Student: How does a binder grip a surface where charged side chains sit right beside greasy ones? Burying hydrocarbon helps, but burying an unpaired charge is costly. The target here is an ANTAR domain-containing protein from Hyphomicrobiales, and the binder is a nanobody.

Target: MSRNLLQNFRGARALIIASGEGGIDTLESVLGKLGLVVARADVPEAGRHLDLALVEERADLLFIDGDLDSVLPCDLGAARTPPVPVIGLVGIEAPGRLKALMNQGATAFLRKPVYAGAVYTTLFLGVNQYLLRKEMASELNAQQDRRRRRKAVIKTILLLMEEHHVDDDEAYVMLRRDSMRRRQSLEDYCEDYISGRSKLTASSPEAEPRTAARR

Starting nanobody: QVQLQESGGGLVQPGGSLRLSCAASGDTSRVSKVGWYRQAPGHQRELVAVKKTSALPKYTESVKGRFTISRDNARKMVYLQMNSLKPEDTAVYYCNARAAKKANSIDDYEDYWGQGTQVTVSS

Folding the sequences together gives this model.
């Protein structure tokens, strides 16, 4: 796994959801100097959430004020990962507020009133931690996919060994031959075989004679 | 005021590879999203890959694991590496960039498109 850290945020669209107190003008100014496109959004009415599809379309990252009295504007549901990086703005460091922002997917916090010197380092941390989490989740899904497909190949070899009274080398040869005849990858063929969608083609023993060759 | 020009298309056999390039010129300072789209004859233009700043690339399902989008901001380039090409990948491929019109509005944007490059996958 190769990891490149994002250092340049020019052109990124930042959406700030805050009441306008606590140095938000400073945040806007610093983000602008870093090259971001910056906008504020209205604080959602109590009990309303941001439309997650709209947030992902409109913005590349969010700044969310954790001191708002309303329900947090982003409902993650079961996903637990927001559609864009989230940075929390906090004026009161109560454990409940910090925990709530973390549960909504914040990966960094910026203390209010906002000081210019803290903005870039918080942005760097928050975005890169988000990207790391997304990358790790993607790799886990890929590994689970590979495990499932490898398991199907193993199961098919075991079935062929039992059905045809052959060793694993011979079962593999039969399997490769038939998957090639059907123009399927080995893994796709094996998944079809286990599901009952494919059966081994009546063999031609002369086509691929048994070899003593091992690995 | 962004101009995009694609290159790298051509004729390739099934299973082959191509790398498409997209050169951007003009004011790219507010480009937040780049992407590749394709259009086969008789079909609507469809998304192939998109890369937003601060996000992992996203791909349409039919190309996942085979195609890779990348962006080089210093050189103002966008690439699409296409591996394990199939006949159904045959299309005109278009580079896209989305840029904000103003530094203080994320909802006021323009989409820029290249002229397209033909990719043909056949034996």
């Amino acid at each position: 796994m190769s990891r490149n850290l994002l250092q340049n945020f020019r052109g990124a669209r930042a959406l700030i959801i805050a009441s306008g107190e606590g140095g938000i003008d400073t945040l806007e100014s610093v983000l602008g100097k870093l090259g971001l496109v910056v906008a504020r959004a209205d604080v959602p009415e109590a009990g309303r959430h941001l439309d997650l599809a709209l947030v992902e379309e409109r913005a590349d990252l969010l700044f969310i004020d954790g001191d708002l009295d309303s329900v947090l504007p982003c409902d993650l549901g079961a996903a637990r990962t927001p559609p864009v990086p989230v940075i929390g703005l906090v004026g009161i460091e109560a454990p409940g507020r910090l925990k709530a922002l973390m549960n909504q997917g914040a990966t960094a916090f910026l203390r209010k009133p906002v000081y210019a010197g803290a903005v870039y380092t918080t942005l760097f941390l928050g975005v890169n931690q988000y990207l790391l989490r997304k990358e790790m989740a993607s790799e886990l899904n890929a590994q689970q996919d590979r495990r499932r497909r490898r398991k199907a190949v193993i199961k098919t070899i075991l079935l062929l060994m039992e059905e045809h009274h052959v060793d694993d080398d011979e079962a593999y040869v039969m399997l490769r031959r038939d998957s090639m005849r059907r123009r399927q990858s080995l893994e796709d063929y094996c998944e079809d075989y286990i599901s009952g969608r494919s059966k081994l083609t009546a063999s031609s023993p002369e086509a691929e004679p048994r070899t003593a060759a091992r690995r | 005021q962004v101009q995009l020009q694609e290159s790298g298309g051509g004729l390739v056999q099934p299973g082959g590879s191509l790398r498409l390039s997209c050169a951007a010129s003009g004011d790219t300072s507010r480009v937040s999203k780049v992407g590749w789209y394709r259009q086969a004859p008789g079909h609507q233009r469809e998304l192939v890959a998109v890369k937003k700043t601060s996000a992992l690339p996203k791909y349409t399902e039919s190309v996942k694991g085979r195609f890779t989008i990348s962006r080089d901001n210093a050189r103002k380039m966008v690439y699409l590496q296409m591996n394990s090409l199939k006949p159904e990948d045959t299309a005109v491929y278009y580079c896209n960039a989305r840029a904000a019109k103003k530094a203080n509005s994320i909802d006021d944007y323009e989409d820029y498109w290249g002229q397209g490059t033909q990719v043909t996958v056949s034996s």

Tutor: It has to match shape and chemistry locally. Every structure and outcome we discuss is computed, not measured. Numbering runs sequentially along each chain, not by an antibody scheme. Each design is made from and compared with the current lead, initially the starting nanobody.

Student: Take K52Y+T53R+I106W. In CDR2, K52 hydrogen-bonds to the backbone of target E56 and A59, near the like-charged R13, and T53 rests on target A12. In CDR3, I106 lies against target R13, L15, V37, A39 and R58. Is affinity predicted to rise or fall?

Tutor: It is predicted to fall sharply, with no reliable bound arrangement. Three bulkier side chains may crowd the interface, but none can be blamed individually.

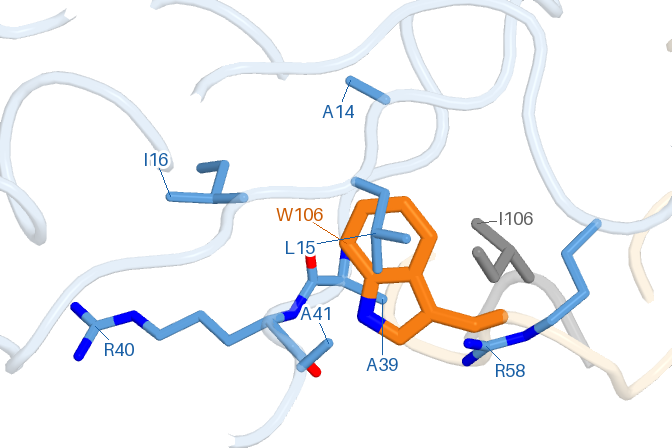
I106W overlaid on the earlier pose near target L15, A39 and R58, with the old side chain gray, the new one orange and target residues blue. These views use one predicted model apiece and draw its polar contacts as dashes; the text goes by what most predictions agree on, which may be fewer bonds.

Student: In CDR1, S29 makes a backbone-to-backbone hydrogen bond with target G11, while S32 touches and hydrogen-bonds to target R13. Is the target expected to be held less tightly after S29D+S32A?

Tutor: Yes, far less tightly in the prediction, which leaves the nanobody's placement uncertain. Alanine lacks serine's hydroxyl and aspartate adds a charge, so either might disturb this loop.

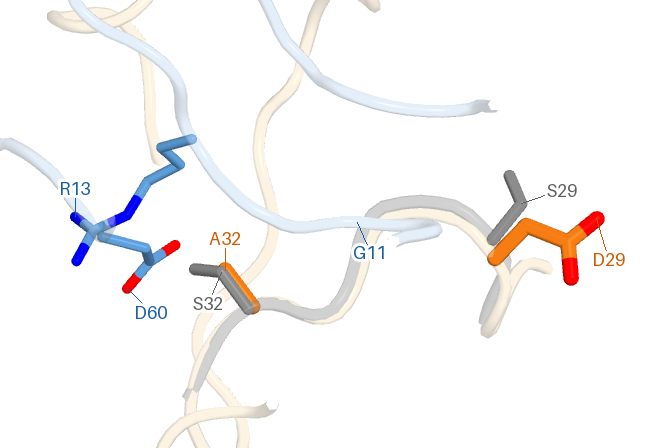
S32A and S29D overlaid on the earlier pose near target G11, R13 and D60.

Student: S32T+L56A+S105N changes that same partner of target R13, plus L56, which leans on target K134 and E135, and S105, which grazes target V37 and V38. Suppose I claim it is predicted to bind better. Do you agree?

Tutor: I disagree; predicted binding is much worse, and no dependable complex emerges. Threonine's branch may fit poorly, or alanine may leave the target helix uncovered.

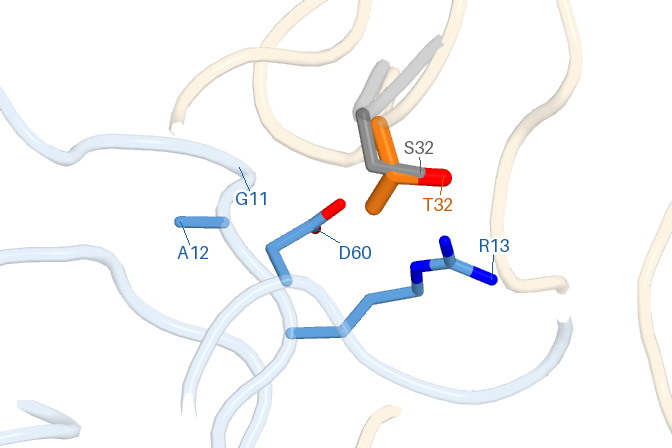
S32T overlaid on the earlier pose near target A12, R13 and D60.

Student: What about K33T+K52V+S54M? Binder K33 has no steady contact, K52 has its bonds to the target backbone, and S54 hydrogen-bonds to the backbone of target D60 and touches P85. Is the nanobody expected to become less sticky?

Tutor: Yes, it is computed to be far less sticky, with no trustworthy pose. Valine cannot supply lysine's side-chain hydrogen bonds, which is one possible cause among three changes.

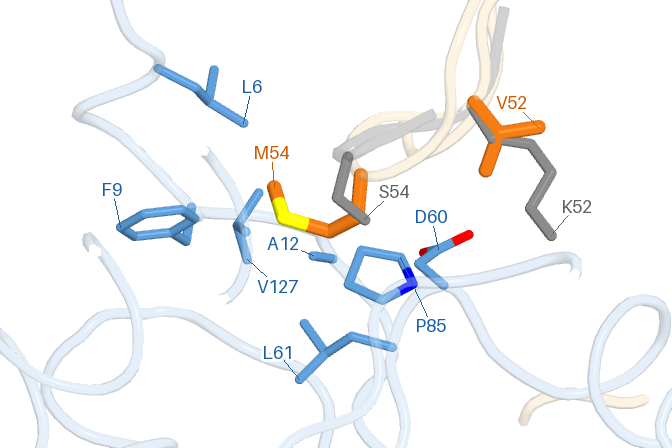
S54M and K52V with target F9, D60, P85 and V127.

Student: A55G+A103G: keep or toss? A55 in CDR2 only brushes target L131, and A103 in CDR3 pairs its backbone with that of target V38.

Tutor: Toss; modelled binding worsens greatly, and the docking is uncertain. Glycine can still make backbone hydrogen bonds, so I suspect that floppier loops cost more to hold in place.

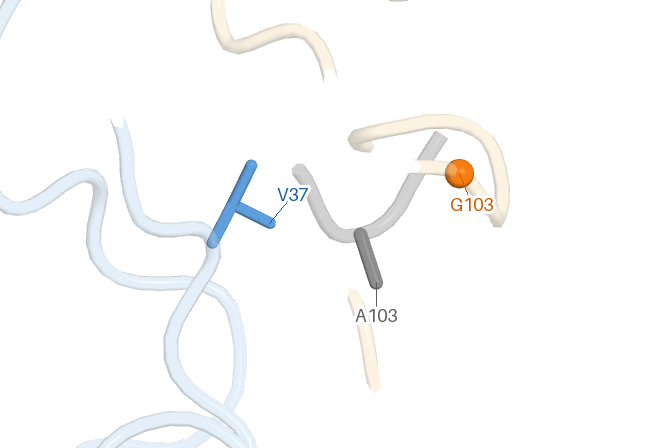
A103G beside target V37.

Student: Does S29T+A100M+D107E gain or lose computed affinity? S29 has its backbone bond to target G11, while in CDR3 A100 sits against target V37 and D107 forms a salt bridge with target R58.

Tutor: It loses a great deal of predicted affinity and has no convincing pose. Methionine may be too large for alanine's space, although the two conservative replacements could also contribute.

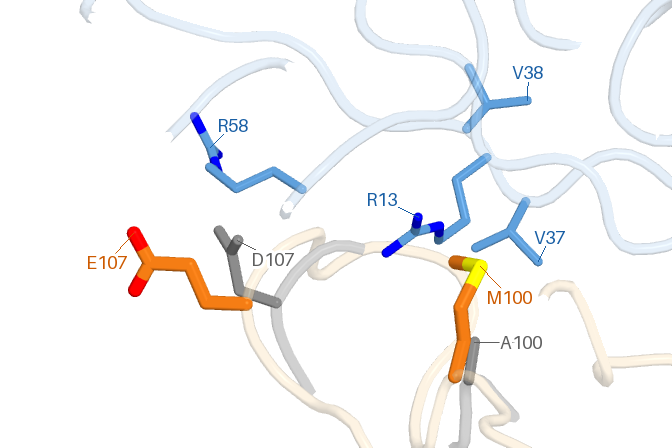
D107E and A100M overlaid on the earlier pose near target R13, V37 and R58.

Student: Binder V31 lightly touches target R10 and G11, and S54 meets target D60 and P85. How does V31A+S54N compare with the current lead in modelled affinity?

Tutor: The prediction is a large loss, without a clear binding geometry. Asparagine may bring polar groups that find no partners, or trimming valine may loosen CDR1.

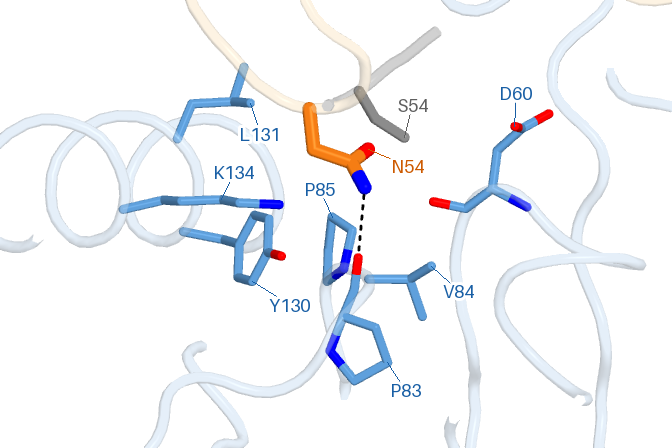
S54N with target D60, P85, Y130 and L131.

Student: Is the target predicted to be bound less tightly after K33R+T53P+N104S? Binder K33 has no regular partner, T53 contacts target A12, and N104 in CDR3 skims target V37, V38 and A39.

Tutor: Yes, much less tightly by prediction, and the nanobody cannot be placed reliably. Proline removes a backbone NH and restricts the chain, which could distort CDR2, but its effect is not isolated.

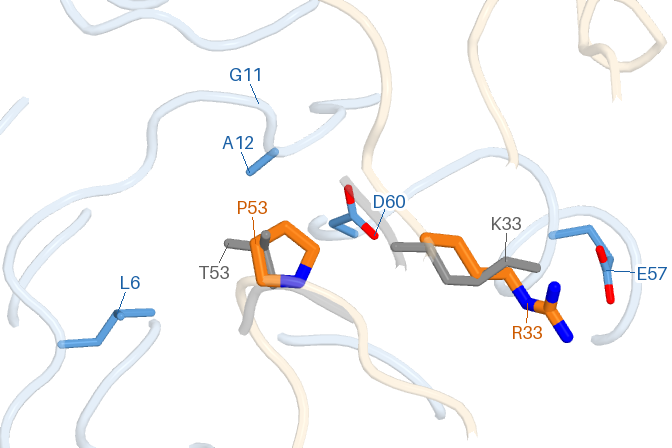
T53P and K33R with target L6, A12, E57 and D60.

Student: S32N+S54F replaces the serine bonded to target R13 and the serine beside target D60 and P85. Suppose I claim this one is computed to bind better. Do you agree?

Tutor: I agree; it is predicted to bind better and becomes the current lead. F54 nestles among target L6, F9, A12, D60, L61, P85 and V127. N32 touches target R13 and D60 and hydrogen-bonds to the latter, and binder T53 now reaches that aspartate too. The ring probably fills a largely hydrophobic pocket that serine leaves open, though both replacements may contribute.

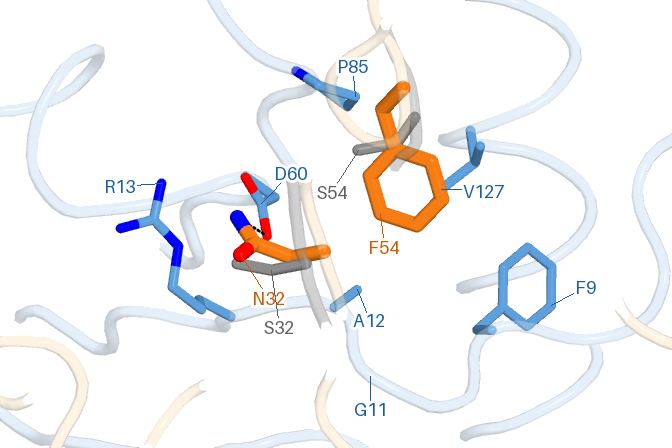
S54F and S32N with target F9, R13, D60, P85 and V127.

Student: With A55M+I106K, is that lead expected to become less sticky? Binder A55 is the residue that brushes target L131 in the starting complex, and I106 lies across target R13, L15, V37, A39 and R58.

Tutor: Yes, it is modelled as far less sticky, with no settled pose. Lysine would bring positive charge to a greasy patch flanked by arginines, a plausible penalty. Methionine's bulk may add to it.

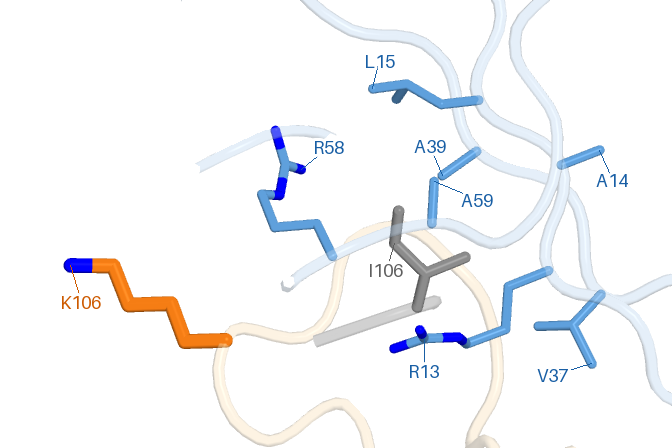
I106K overlaid on the earlier pose near target R13, L15, V37 and R58.

Student: S29E+K52M: keep or toss? S29 still pairs with the backbone of target G11. K52, near target R13, bonds to the backbone of E56 and A59, and in this lead also forms a salt bridge with target D60.

Tutor: Toss; predicted binding is far worse, and the complex is poorly defined. Methionine resembles lysine in shape but lacks its charged tip, so those polar links may be what is missing.

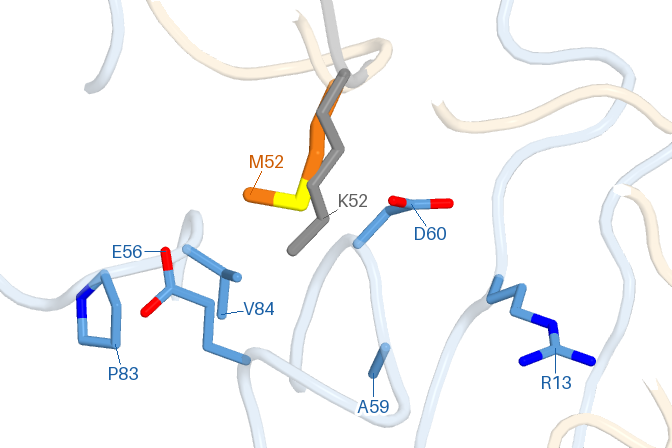
K52M with target R13, E56, A59 and D60.

Student: Does L56V+N104K+D107E gain or lose modelled affinity? Binder L56 rests on target K134, N104 skims target V37 through A39, and D107 pairs with target R58.

Tutor: It loses predicted affinity. E107 keeps the salt bridge and K104 makes a new one with target E28, but V56 has no steady contact, and binder T53 slips away from target D60. The lost packing may outweigh the extra ion pair, which is often worth little when exposed to water.

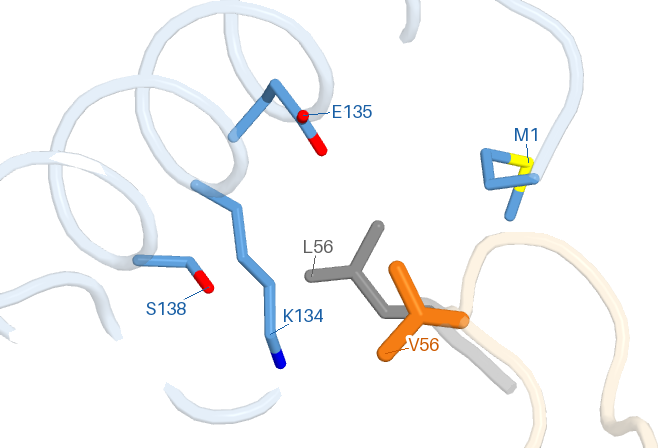
L56V with target K134, E135 and S138.

Student: Consider S29D+V31A+K52V. S29 bonds to target G11, V31 grazes target R10 and G11, and K52 engages target E56, A59 and D60. Does predicted affinity rise or fall against the current lead?

Tutor: Computed affinity falls steeply. D29 gains a salt bridge with target R10, A31 still only grazes, and binder Y109 reaches target G11, R13 and V37. However, V52 scarcely reaches target D60, and binder R30, N32 and T53 lose their packing against target V37, R13 and A12, respectively. Removing lysine's anchoring bonds may shift the interface. That fits every design that replaces K52, although none changes it alone.

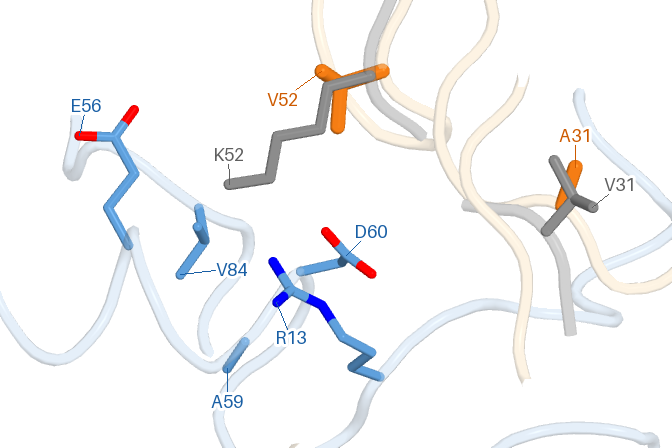
K52V and V31A with target R13, E56, A59 and D60.

Student: Is the target predicted to be held less tightly after F54E+L56D? F54 occupies the pocket around target F9, L61 and V127, and L56 leans on target K134.

Tutor: Yes, the expected grip is far weaker, with no credible pose. Burying a carboxylate among hydrophobic residues and beside target D60 is probably costly, and any attraction between binder D56 and target K134 seems not to compensate.

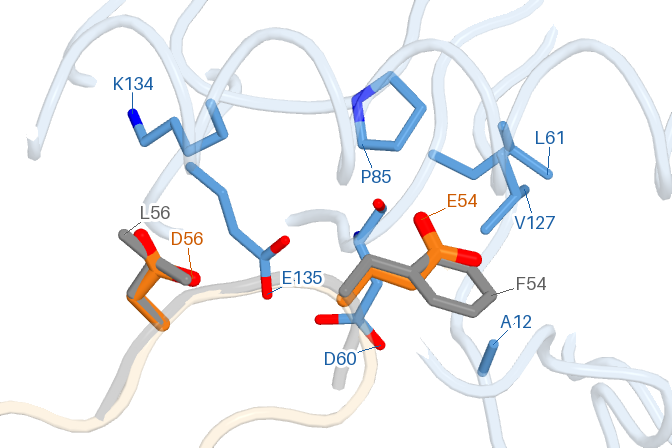
F54E and L56D overlaid on the earlier pose near target D60, L61, V127 and K134.

Student: In T53V+F54L+Y109E, the old T53 touches target A12 and D60, F54 fills that pocket, and Y109 in CDR3 has no steady contact. Suppose I claim it is expected to bind better. Do you agree?

Tutor: I agree; predicted binding improves, making this the current lead. V53 keeps threonine's contacts, L54 fits against target L6, F9, A12, D60 and V127, and E109 lies against target R13 in a salt bridge. Meanwhile, binder S29 loses its bond to target G11, and N32 lets go of target D60. Pairing the arginine while keeping the pocket occupied may outweigh those losses, but the credit cannot be divided.

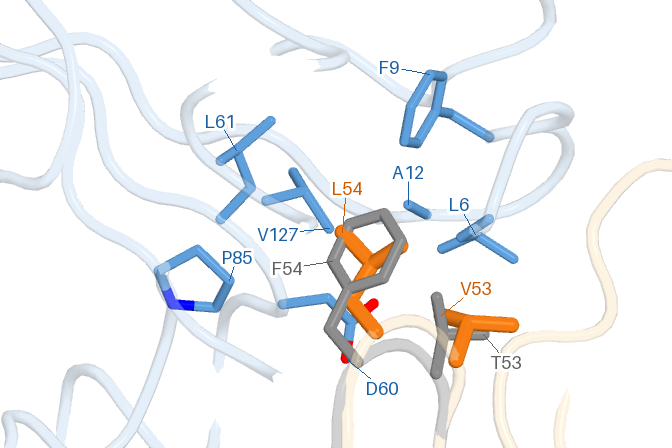
F54L and T53V with target L6, F9, A12, D60 and V127.

Student: Is N32S+A103P+S105D expected to make the nanobody less sticky? N32 touches target R13, A103 has its backbone bond with target V38, and S105 brushes target V37 and V38.

Tutor: No, it is predicted to be about equally sticky, so the current lead stays. All three positions keep their contacts. Binder I106 picks up target V37, while L54 loses target L6. Since proline has no backbone NH, position 103 presumably bonds through its carbonyl.

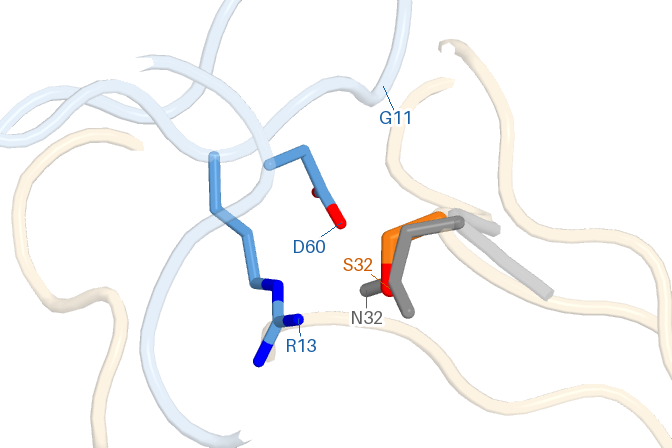
N32S with target G11, R13 and D60.

Student: Which design comes out best overall?

Tutor: The one carrying S32N+T53V+S54L+Y109E relative to the start. It is predicted to bind better than the starting nanobody, with a confidently modelled interface.

Final nanobody: QVQLQESGGGLVQPGGSLRLSCAASGDTSRVNKVGWYRQAPGHQRELVAVKKVLALPKYTESVKGRFTISRDNARKMVYLQMNSLKPEDTAVYYCNARAAKKANSIDDEEDYWGQGTQVTVSS

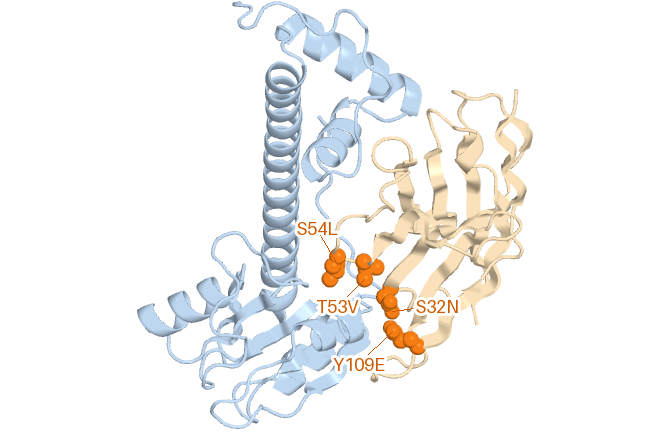
The whole final complex, with the target pale blue, the binder pale orange and side chains that differ from the start as orange spheres.

Student: So what does this target want from a binder?

Tutor: In CDR2, the predictions favor leucine or phenylalanine at 54 for the pocket around target F9 and V127, with valine or threonine at 53. They favor keeping lysine at 52 for the target backbone and leucine at 56 against target K134. Binder K58 pairs with target E56, though no design tests it.

In CDR3, they favor isoleucine at 106 on the patch around target L15, acidic residues at 107 and 109 facing target R58 and R13, a small residue at 100, and a backbone bond from 103 to target V38. In CDR1, position 32 accepts serine or asparagine against target R13.

Designs fare poorly when they put charge at binder 54 or 106, put tryptophan at 106, remove K52, shorten L56 or add loop glycines. Because the replacements always come in groups, each preference is an inference. Together they point toward covering the greasy patches with well-fitting hydrophobic side chains and giving the neighboring arginines acidic partners.